# Substitutions in a nanobody designed against FlhC

The target was the flagellar transcriptional regulator FlhC from Photobacterium.

Target sequence: MNRKVLIYGKRTRHIKRICQIYEMADLGATKKLLTMLFRIDCAMEASLQLKKAKFRSGASWVSAGRNRRLHANIIYYYYCNCSPENIDFHRAVNLDELIAVARLYKINFNNELADINRIHSMFVALFNGEIITARCDKCGLNHIYNDAYTYNYKTCPFCMGGSKANYKEKKFLPFD

Starting nanobody, numbered sequentially along the chain: EVQLVESGGGLVQAGGSLRLSCVASGIDIEFNPMAWYRQPPGNERDWVATILGRFTSYADSVKGRFTVSRDNAKNTLYLQMNSLEPEDTATYYCWDGGNNIWGQGTLVTVSS

Predicted complex (target, then binder):
């Protein structure tokens, strides 16, 4: 292999990795997440000015109430649309896809119920089979839930209870 | 700030057609689950149709007669209602599922 080509390739991958780290930090990635995914030296850690976690860790949030279920499913839809091929739940988390989904969610919902840390946890749980898909027998749309935490809801997050839609007079359920 | 404004309701004879519009501001409807609901007089609000990206779904009572669609450039959600029946008489509401925001509704009256 030509030494110039090898050195250039290594530098290009390094620059891409640095861009990913800064993009993820801008999206709210914690030190814990970044150190799990990257090797970060002390100088880079200081320059990133990393924020404290906004949300509890893990993927239980996906089924923790109607609003969170709905937003988890919106994020799942974003993932389904940004993947270059059909969904493949047997691969590692693609960081460019994670960044794109997290950016889109931040733009549309200002990280109201999730940030890149929660979205990453959701993707890990989705790809390891902890989160499963189901089809609503009323509207036919697919939705996700964490099977360990599904006992609280019997309605599709997209139908919003389907047949009983007096939402103007009801407060949306307080999940937080 | 999210606002949804429905229009296109009115009086129509049974068997007729009507198209409802919902103009959205403060959100991009392409990236939100959007739905139509209806509230018949004296009854509770019922789900009619949902659009989520390229996917659409309909209540059994309207399948084959109603079509939900959107125009992303105009940020507008539509409900095309064909073969209308008196039982379709209701106030129709546009719903932004992402923010749980409702429009003010547009009244559709189907006469015999």
């Amino acid at each position: 292999m030509n030494r110039k080509v090898l050195i250039y390739g290594k530098r290009t991958r390094h620059i891409k990795r640095i861009c990913q780290i800064y993009e993820m930090a801008d999206l709210g990635a914690t030190k814990k997440l970044l150190t799990m995914l990257f090797r970060i030296d002390c100088a880079m850690e200081a320059s990133l000015q990393l924020k404290k976690a906004k949300f509890r860790s893990g993927a239980s949030w996906v089924s923790a109430g109607r609003n969170r279920r709905l937003h988890a499913n919106i994020i799942y839809y974003y993932y389904c649309n940004c993947s270059p091929e059909n969904i493949d739940f047997h691969r590692a988390v693609n960081l460019d896809e994670l960044i794109a989904v997290a950016r889109l969610y931040k733009i549309n919902f200002n990280n109201e119920l999730a940030d890149i840390n929660r979205i990453h946890s959701m993707f890990v749980a989705l790809f390891n089979g902890e989160i499963i898909t189901a089809r609503c027998d009323k509207c036919g749309l697919n939705h996700i839930y964490n099977d360990a935490y599904t006992y609280n809801y019997k309605t599709c997050p997209f139908c919003m209870g389907g047949s009983k839609a007096n939402y103007k007079e009801k407060k949306f359920l307080p999940f937080d | 700030e999210v606002q949804l404004v429905e229009s296109g309701g009115g009086l129509v004879q049974a068997g007729g057609s009507l198209r409802l519009s919902c103009v959205a501001s403060g959100i991009d409807i392409e990236f939100n689950p959007m739905a139509w609901y209806r509230q018949p007089p004296g009854n509770e609000r019922d789900w009619v149709a949902t659009i989520l990206g390229r996917f659409t779904s309909y209540a059994d009572s309207v399948k084959g007669r109603f079509t939900v669609s959107r125009d992303n450039a105009k940020n507008t959600l539509y409900l095309q209602m064909n073969s209308l029946e008196p039982e379709d008489t209701a106030t129709y509401y546009c719903w932004d599922g992402g923010n749980n925001i409702w429009g003010q509704g547009t009244l559709v009256t189907v006469s015999s």

All structures and effects described here come from computational prediction, not measurement, and real binding may differ.

## Lysine in place of Leu52, tyrosine in place of Trp95

The first design carried lysine in place of Leu52 in CDR2 and tyrosine in place of Trp95 in CDR3. The pair was predicted to be damaging, and no reliable binding mode emerged. Leu52 had rested against the target's Tyr77 and Phe158, while Trp95 only grazed Phe158. A charged amine is probably a poor substitute for leucine between aromatic rings, although either substitution could have been responsible.

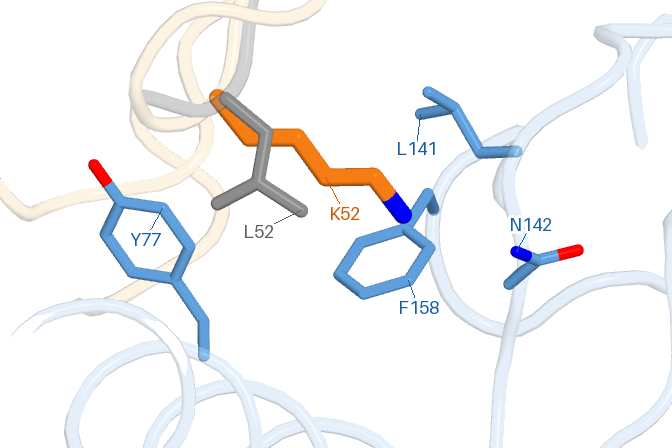
Lysine in place of Leu52, overlaid on the earlier pose near target Tyr77, Leu141 and Phe158, with the old side chain gray, the new one orange and target residues blue. Only one of the repeated predictions is pictured each time, with dashes for its possible hydrogen bonds; only those that persist from model to model count as bonds in the text.

## Serine in place of Asp28, glutamate in place of Pro33

With serine in place of Asp28 and glutamate in place of Pro33, both in CDR1, predicted binding was weaker. The nanobody could not be placed with confidence. Asp28 had been marginal, just reaching the target's Asn108, but Pro33 had sat against its Ile74 and Phe158. The cost of burying a carboxylate on that hydrophobic surface was the likelier explanation.

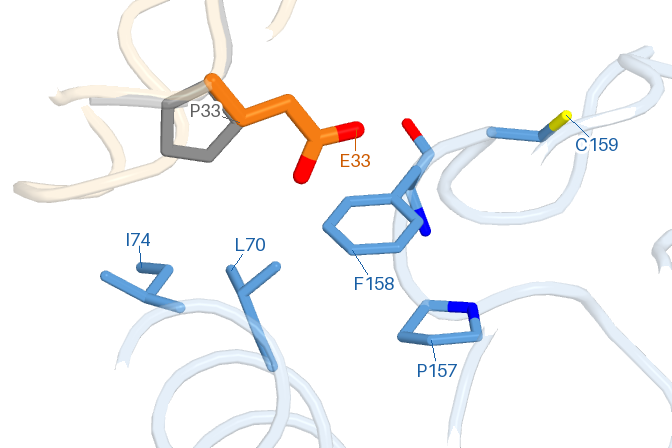
Glutamate in place of Pro33, overlaid on the earlier pose near target Leu70, Ile74 and Phe158.

## Histidine in place of Gly53, glycine in place of Ser57

Histidine in place of Gly53 and glycine in place of Ser57, both in CDR2, were together predicted to stabilize the complex. Gly53 had made a backbone hydrogen bond to the target's Tyr77. Histidine instead lay against Asn81, further along that helix, and hydrogen-bonded to it.

Ser57 had bonded to the backbone of the target's Cys139 and contacted both Cys139 and Leu141, whereas glycine only brushed Cys139. The new polar contact may have outweighed this loss, but the substitutions were not tested separately. This design became the current lead.

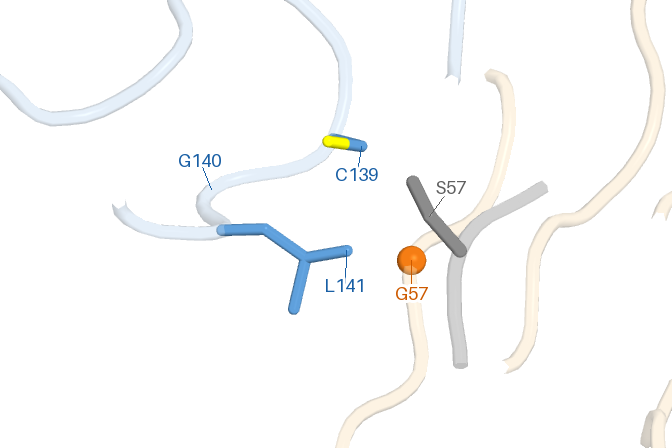
Glycine in place of Ser57, beside target Cys139, Gly140 and Leu141.

## Aspartate in place of Arg54, lysine in place of Asn100

Predicted binding was much weaker with aspartate in place of Arg54 in CDR2 and lysine in place of Asn100 in CDR3. The arrangement of the complex became uncertain. Arg54 had hydrogen-bonded to the target's Asn81, while Asn100 had no consistent partner. Aspartate is shorter than arginine and oppositely charged, so it plausibly could not maintain that bond.

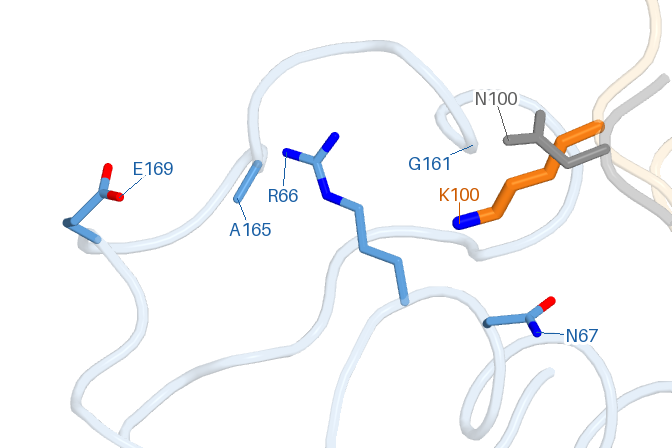
Lysine in place of Asn100, with target Arg66, Asn67 and Glu169.

## Glutamate in place of Pro33, tyrosine in place of Arg54

Glutamate in place of Pro33, now combined with tyrosine in place of Arg54, was predicted to be severely damaging. No dependable pose was found. The design put a charge where proline had met the target's Ile74 and Phe158, and a rigid ring where a flexible arginine had reached its Asn81. Both were plausible liabilities, and their effects could not be separated.

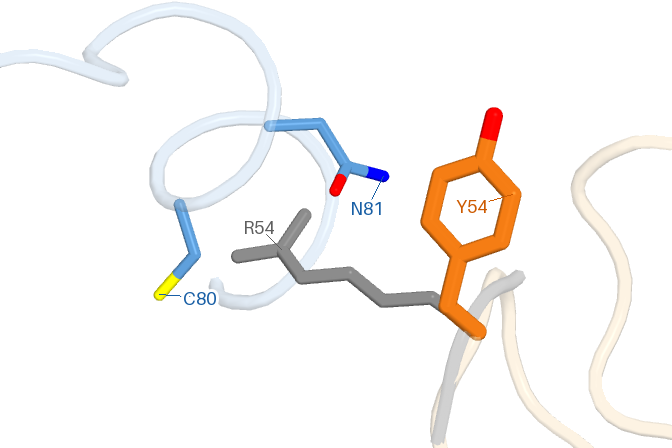
Tyrosine in place of Arg54, overlaid on the earlier pose near target Cys80 and Asn81.

## Isoleucine in place of Phe31, aspartate in place of Asn100

A design with isoleucine in place of Phe31 in CDR1 and aspartate in place of Asn100 was predicted to destabilize the complex. Its position on the target was unresolved. Phe31 had nestled against the target's Tyr78 and Leu104, with a backbone hydrogen bond to Tyr78. Isoleucine is also hydrophobic, but its branched shape may cover this patch less well than a flat ring. Asn100 had no stable contact to lose, though the added charge might have mattered.

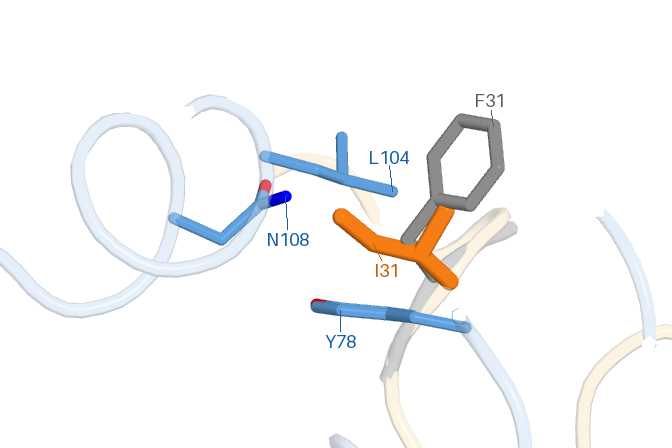
Isoleucine in place of Phe31, overlaid on the earlier pose near target Tyr78, Leu104 and Asn108.

## Valine in place of Gly98

On its own, valine in place of Gly98 in CDR3 was predicted to be damaging. The glycine backbone had hydrogen-bonded to the target's His71. Valine lost that bond and pressed against the target's Ile74 and Phe109. The nanobody shifted, bringing its Phe55 against the target's Pro174. These added hydrophobic contacts brought no net benefit, perhaps because making room for a side chain disturbed the wider fit.

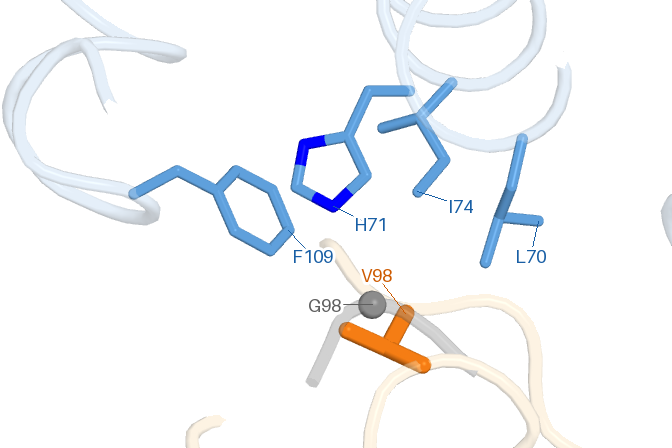
Valine in place of Gly98, among target His71, Ile74 and Phe109.

## Valine in place of Pro33

Valine in place of Pro33 was predicted to be advantageous. It kept proline's contacts with the target's Ile74 and Phe158 and also reached Leu70, a helical turn from Ile74. A compact, branched hydrocarbon apparently filled this nonpolar site more fully, without the charge that glutamate had brought. The valine was carried forward in the current lead.

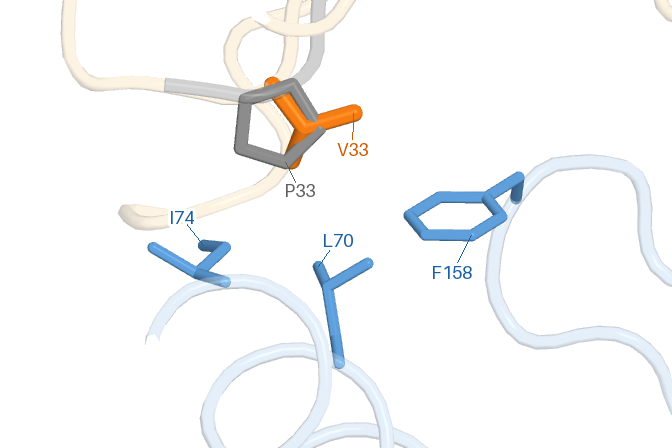
Valine in place of Pro33, with target Leu70, Ile74 and Phe158.

## Methionine in place of Val33, threonine in place of Asn99

Methionine in place of Val33, together with threonine in place of Asn99 in CDR3, was predicted to destabilize the complex greatly. No convincing binding mode remained. Val33 had fitted against the target's Leu70, Ile74 and Phe158, whereas Asn99 only skimmed its Phe109. The longer methionine may have overfilled the site, which would make size as important as hydrophobicity here. A contribution from threonine could not be excluded.

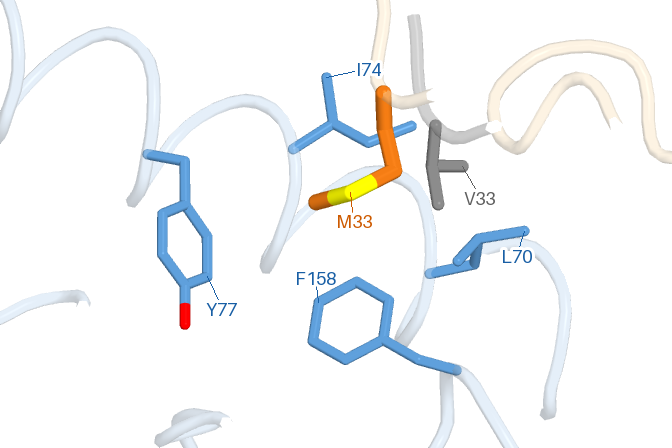
Methionine in place of Val33, with target Leu70, Ile74, Tyr77 and Phe158.

## Serine in place of Asn32, tyrosine in place of Phe55

Predicted binding was stronger with serine in place of Asn32 in CDR1 and tyrosine in place of Phe55 in CDR2. Asn32 had leaned on the target's Phe109, which the smaller serine hardly reached. Tyr55 lay against the target's Tyr77, just as phenylalanine had. These contacts did not explain the gain. Both substitutions passed into the current lead.

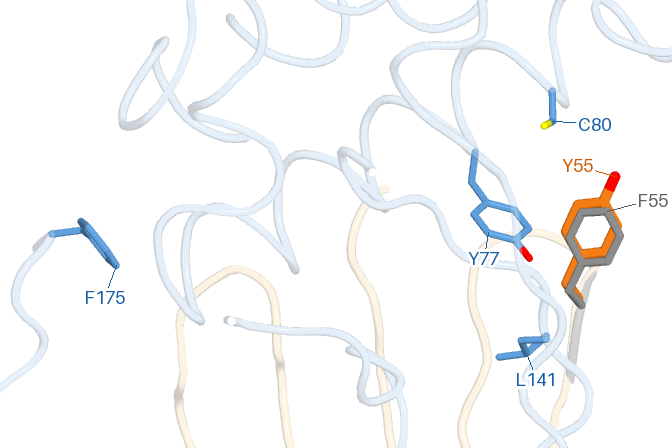
Tyrosine in place of Phe55, near target Tyr77, Cys80 and Leu141.

## Threonine in place of Asp28, serine in place of Gly98

Threonine in place of Asp28 and serine in place of Gly98 were jointly predicted to be highly damaging. Threonine, like aspartate, made only glancing contact with the target's Asn108. Serine preserved the backbone hydrogen bond to the target's His71 and added contact with Phe109, yet the nanobody moved, as it had with valine there. Keeping the bond was therefore not enough. Position 98 may need glycine's small size or its unusual backbone freedom.

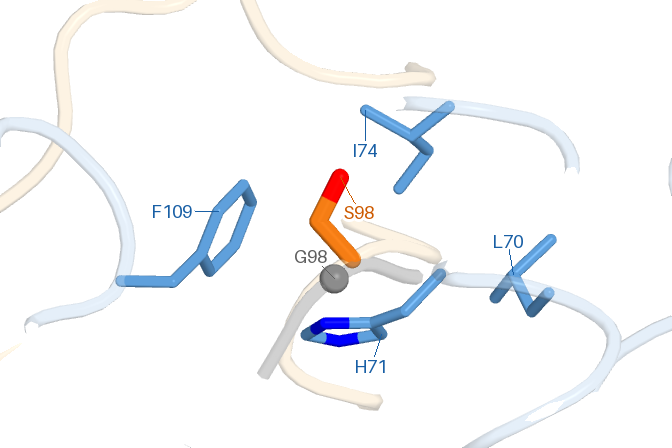
Serine in place of Gly98, among target His71, Ile74 and Phe109.

## Leucine in place of Thr50, alanine in place of Tyr55

In CDR2, leucine in place of Thr50 and alanine in place of Tyr55 made predicted binding far weaker. Thr50 had contacted the target's Leu141 and Phe158 and hydrogen-bonded to the Phe158 backbone. Leucine kept the nonpolar contacts but had no hydroxyl for the bond. The pose shifted, and Ala55 met the target's Leu141 as well as Tyr77, though a methyl group offers much less surface than a ring. Either the lost bond or the lost ring could have accounted for the decline.

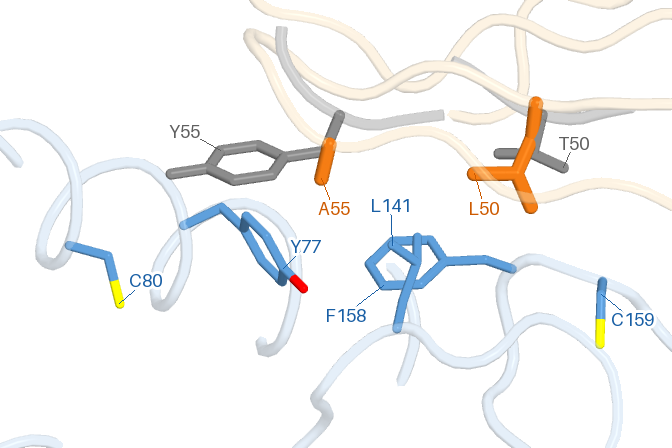
Leucine in place of Thr50 and alanine in place of Tyr55, with target Tyr77, Leu141 and Phe158.

## Methionine in place of Phe31, tyrosine in place of Gly98

The combination of methionine in place of Phe31 and tyrosine in place of Gly98 was predicted to destabilize the complex severely. It yielded no trustworthy pose. In the current lead, Phe31 lay against the target's Tyr78, Leu104 and Asn108, and its backbone bonded to Tyr78. Flexible methionine may have matched that surface poorly. Tyrosine, meanwhile, put a large ring where glycine had bonded to the target's His71, at a position where even small side chains had accompanied losses.

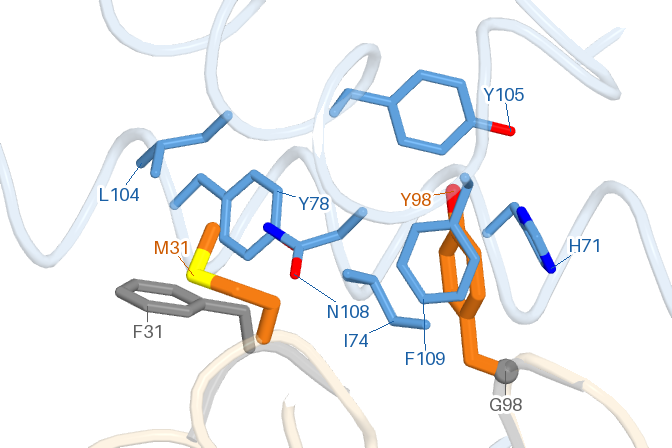
Tyrosine in place of Gly98 and methionine in place of Phe31, overlaid on the earlier pose near target His71, Tyr78, Leu104 and Phe109.

## Phenylalanine in place of Tyr55

Restoring phenylalanine in place of Tyr55 was predicted to be tolerated, with essentially no change. Either ring rested on the target's Tyr77, so the hydroxyl appeared dispensable. By inference, the earlier gain from Ser32 and Tyr55 owed more to the serine. The current lead kept its tyrosine.

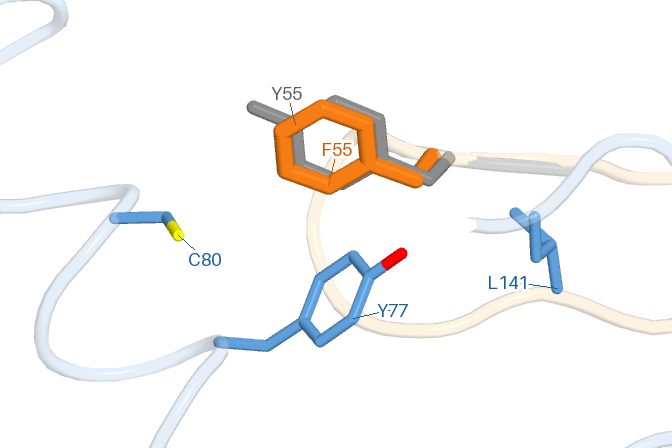
Phenylalanine in place of Tyr55, near target Tyr77, Cys80 and Leu141.

## Proline in place of Asp28

Proline in place of Asp28 left predicted binding about the same. Both residues only skirted the target's Asn108. Elsewhere, the nanobody's Trp47 gained contact with the target's Lys138, and its Leu52 with Ile74, to no evident benefit. This tolerance suggested that the earlier losses involving position 28 came mainly from the accompanying substitutions. Proline was not carried forward.

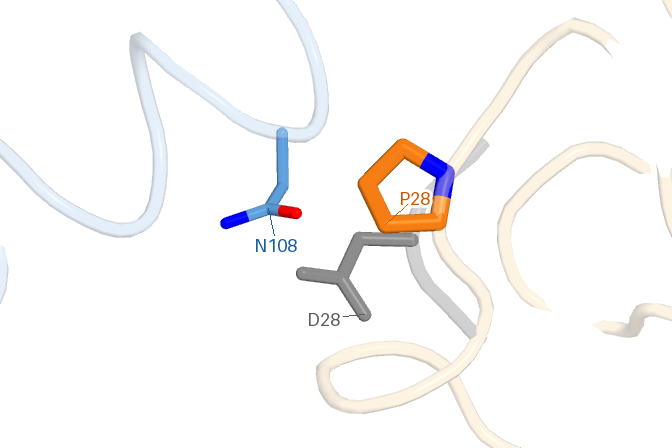
Proline in place of Asp28, beside target Asn108.

## Leucine in place of Gly57, glutamate in place of Tyr58

With leucine in place of Gly57 and glutamate in place of Tyr58, both in CDR2, the design was predicted to be strongly destabilizing. The nanobody had no well-defined placement. Gly57 had lightly touched the target's Cys139 and Leu141, and Tyr58 its Lys138 and Cys139. Such faint contacts explained little, but leucine may have crowded this target loop, or glutamate may have been a poor replacement for the ring.

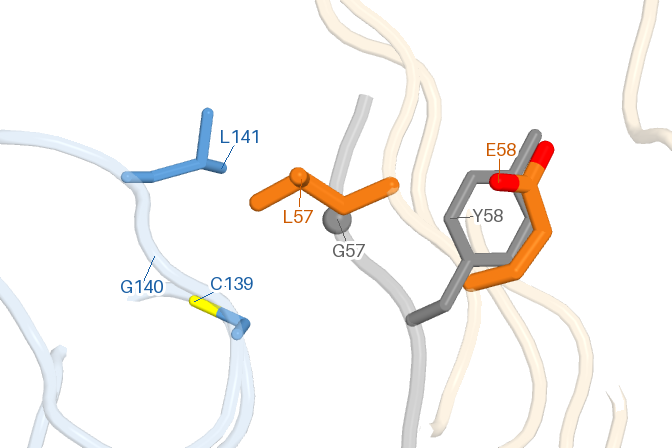
Leucine in place of Gly57 and glutamate in place of Tyr58, near target Cys139, Gly140 and Leu141.

## Serine in place of His53, phenylalanine in place of Tyr58

Serine in place of His53 and phenylalanine in place of Tyr58 were together predicted to be advantageous. Serine gave up histidine's packing against the target's Asn81 but retained a hydrogen bond to it, suggesting that the bond mattered more than the ring. Phe58 stayed at the fringe of the target's Lys138 and Cys139, as tyrosine had. The contacts did not reveal which substitution helped. This design became the current lead.

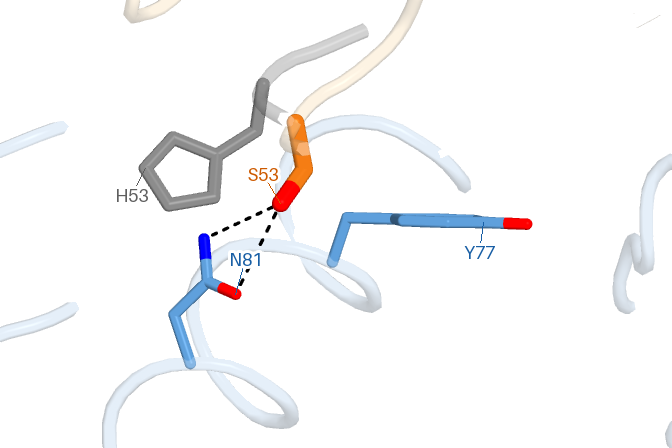
Serine in place of His53, with target Tyr77 and Asn81.

## The resulting nanobody

That last design was the best overall, with a confidently modelled interface and far stronger predicted binding than the starting nanobody. It differed from the start by Ser32, Val33, Ser53, Tyr55, Gly57 and Phe58.

Final sequence: EVQLVESGGGLVQAGGSLRLSCVASGIDIEFSVMAWYRQPPGNERDWVATILSRYTGFADSVKGRFTVSRDNAKNTLYLQMNSLEPEDTATYYCWDGGNNIWGQGTLVTVSS

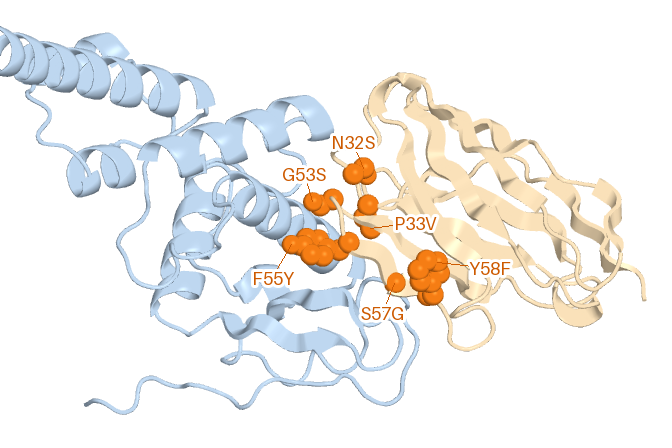
The whole final complex, with the target pale blue, the nanobody pale orange and the side chains that differ from the start as orange spheres.

## What FlhC wants from a binder

The predictions favored close-fitting hydrophobic groups along the target's helical face and the neighboring Phe158 loop. On the nanobody, that meant phenylalanine at 31 against target Tyr78, Leu104 and Asn108, and compact valine at 33 against Ile74 and Phe158. It also meant leucine at 52 against Tyr77 and Phe158, and either aromatic ring tested at 55 against Tyr77. The nanobody's Thr50 covered target Leu141 and Phe158, and its Trp95 met Arg66 and Leu70.

Hydrogen bonds complemented this packing. The predictions favored small, polar serine at 53 and arginine at 54, both bonding to target Asn81, and glycine at 98, whose backbone bonded to His71. From the framework, Tyr37 bonded to target Arg66 and Lys63 to the Lys138 backbone, while Trp47 lay against Cys139 and Cys159. These framework positions were never varied.

The clearest thing to avoid was a side chain at 98. On the less certain evidence of paired substitutions, the predictions also disfavored charge at 33 or 52, a long side chain at 33, bulk at 57, loss of the ring at 31, 55 or 58, and replacement of Thr50 or Arg54. Small residues at 32 and 57 suited the modelled complex, and peripheral position 28 appeared to leave room for variation.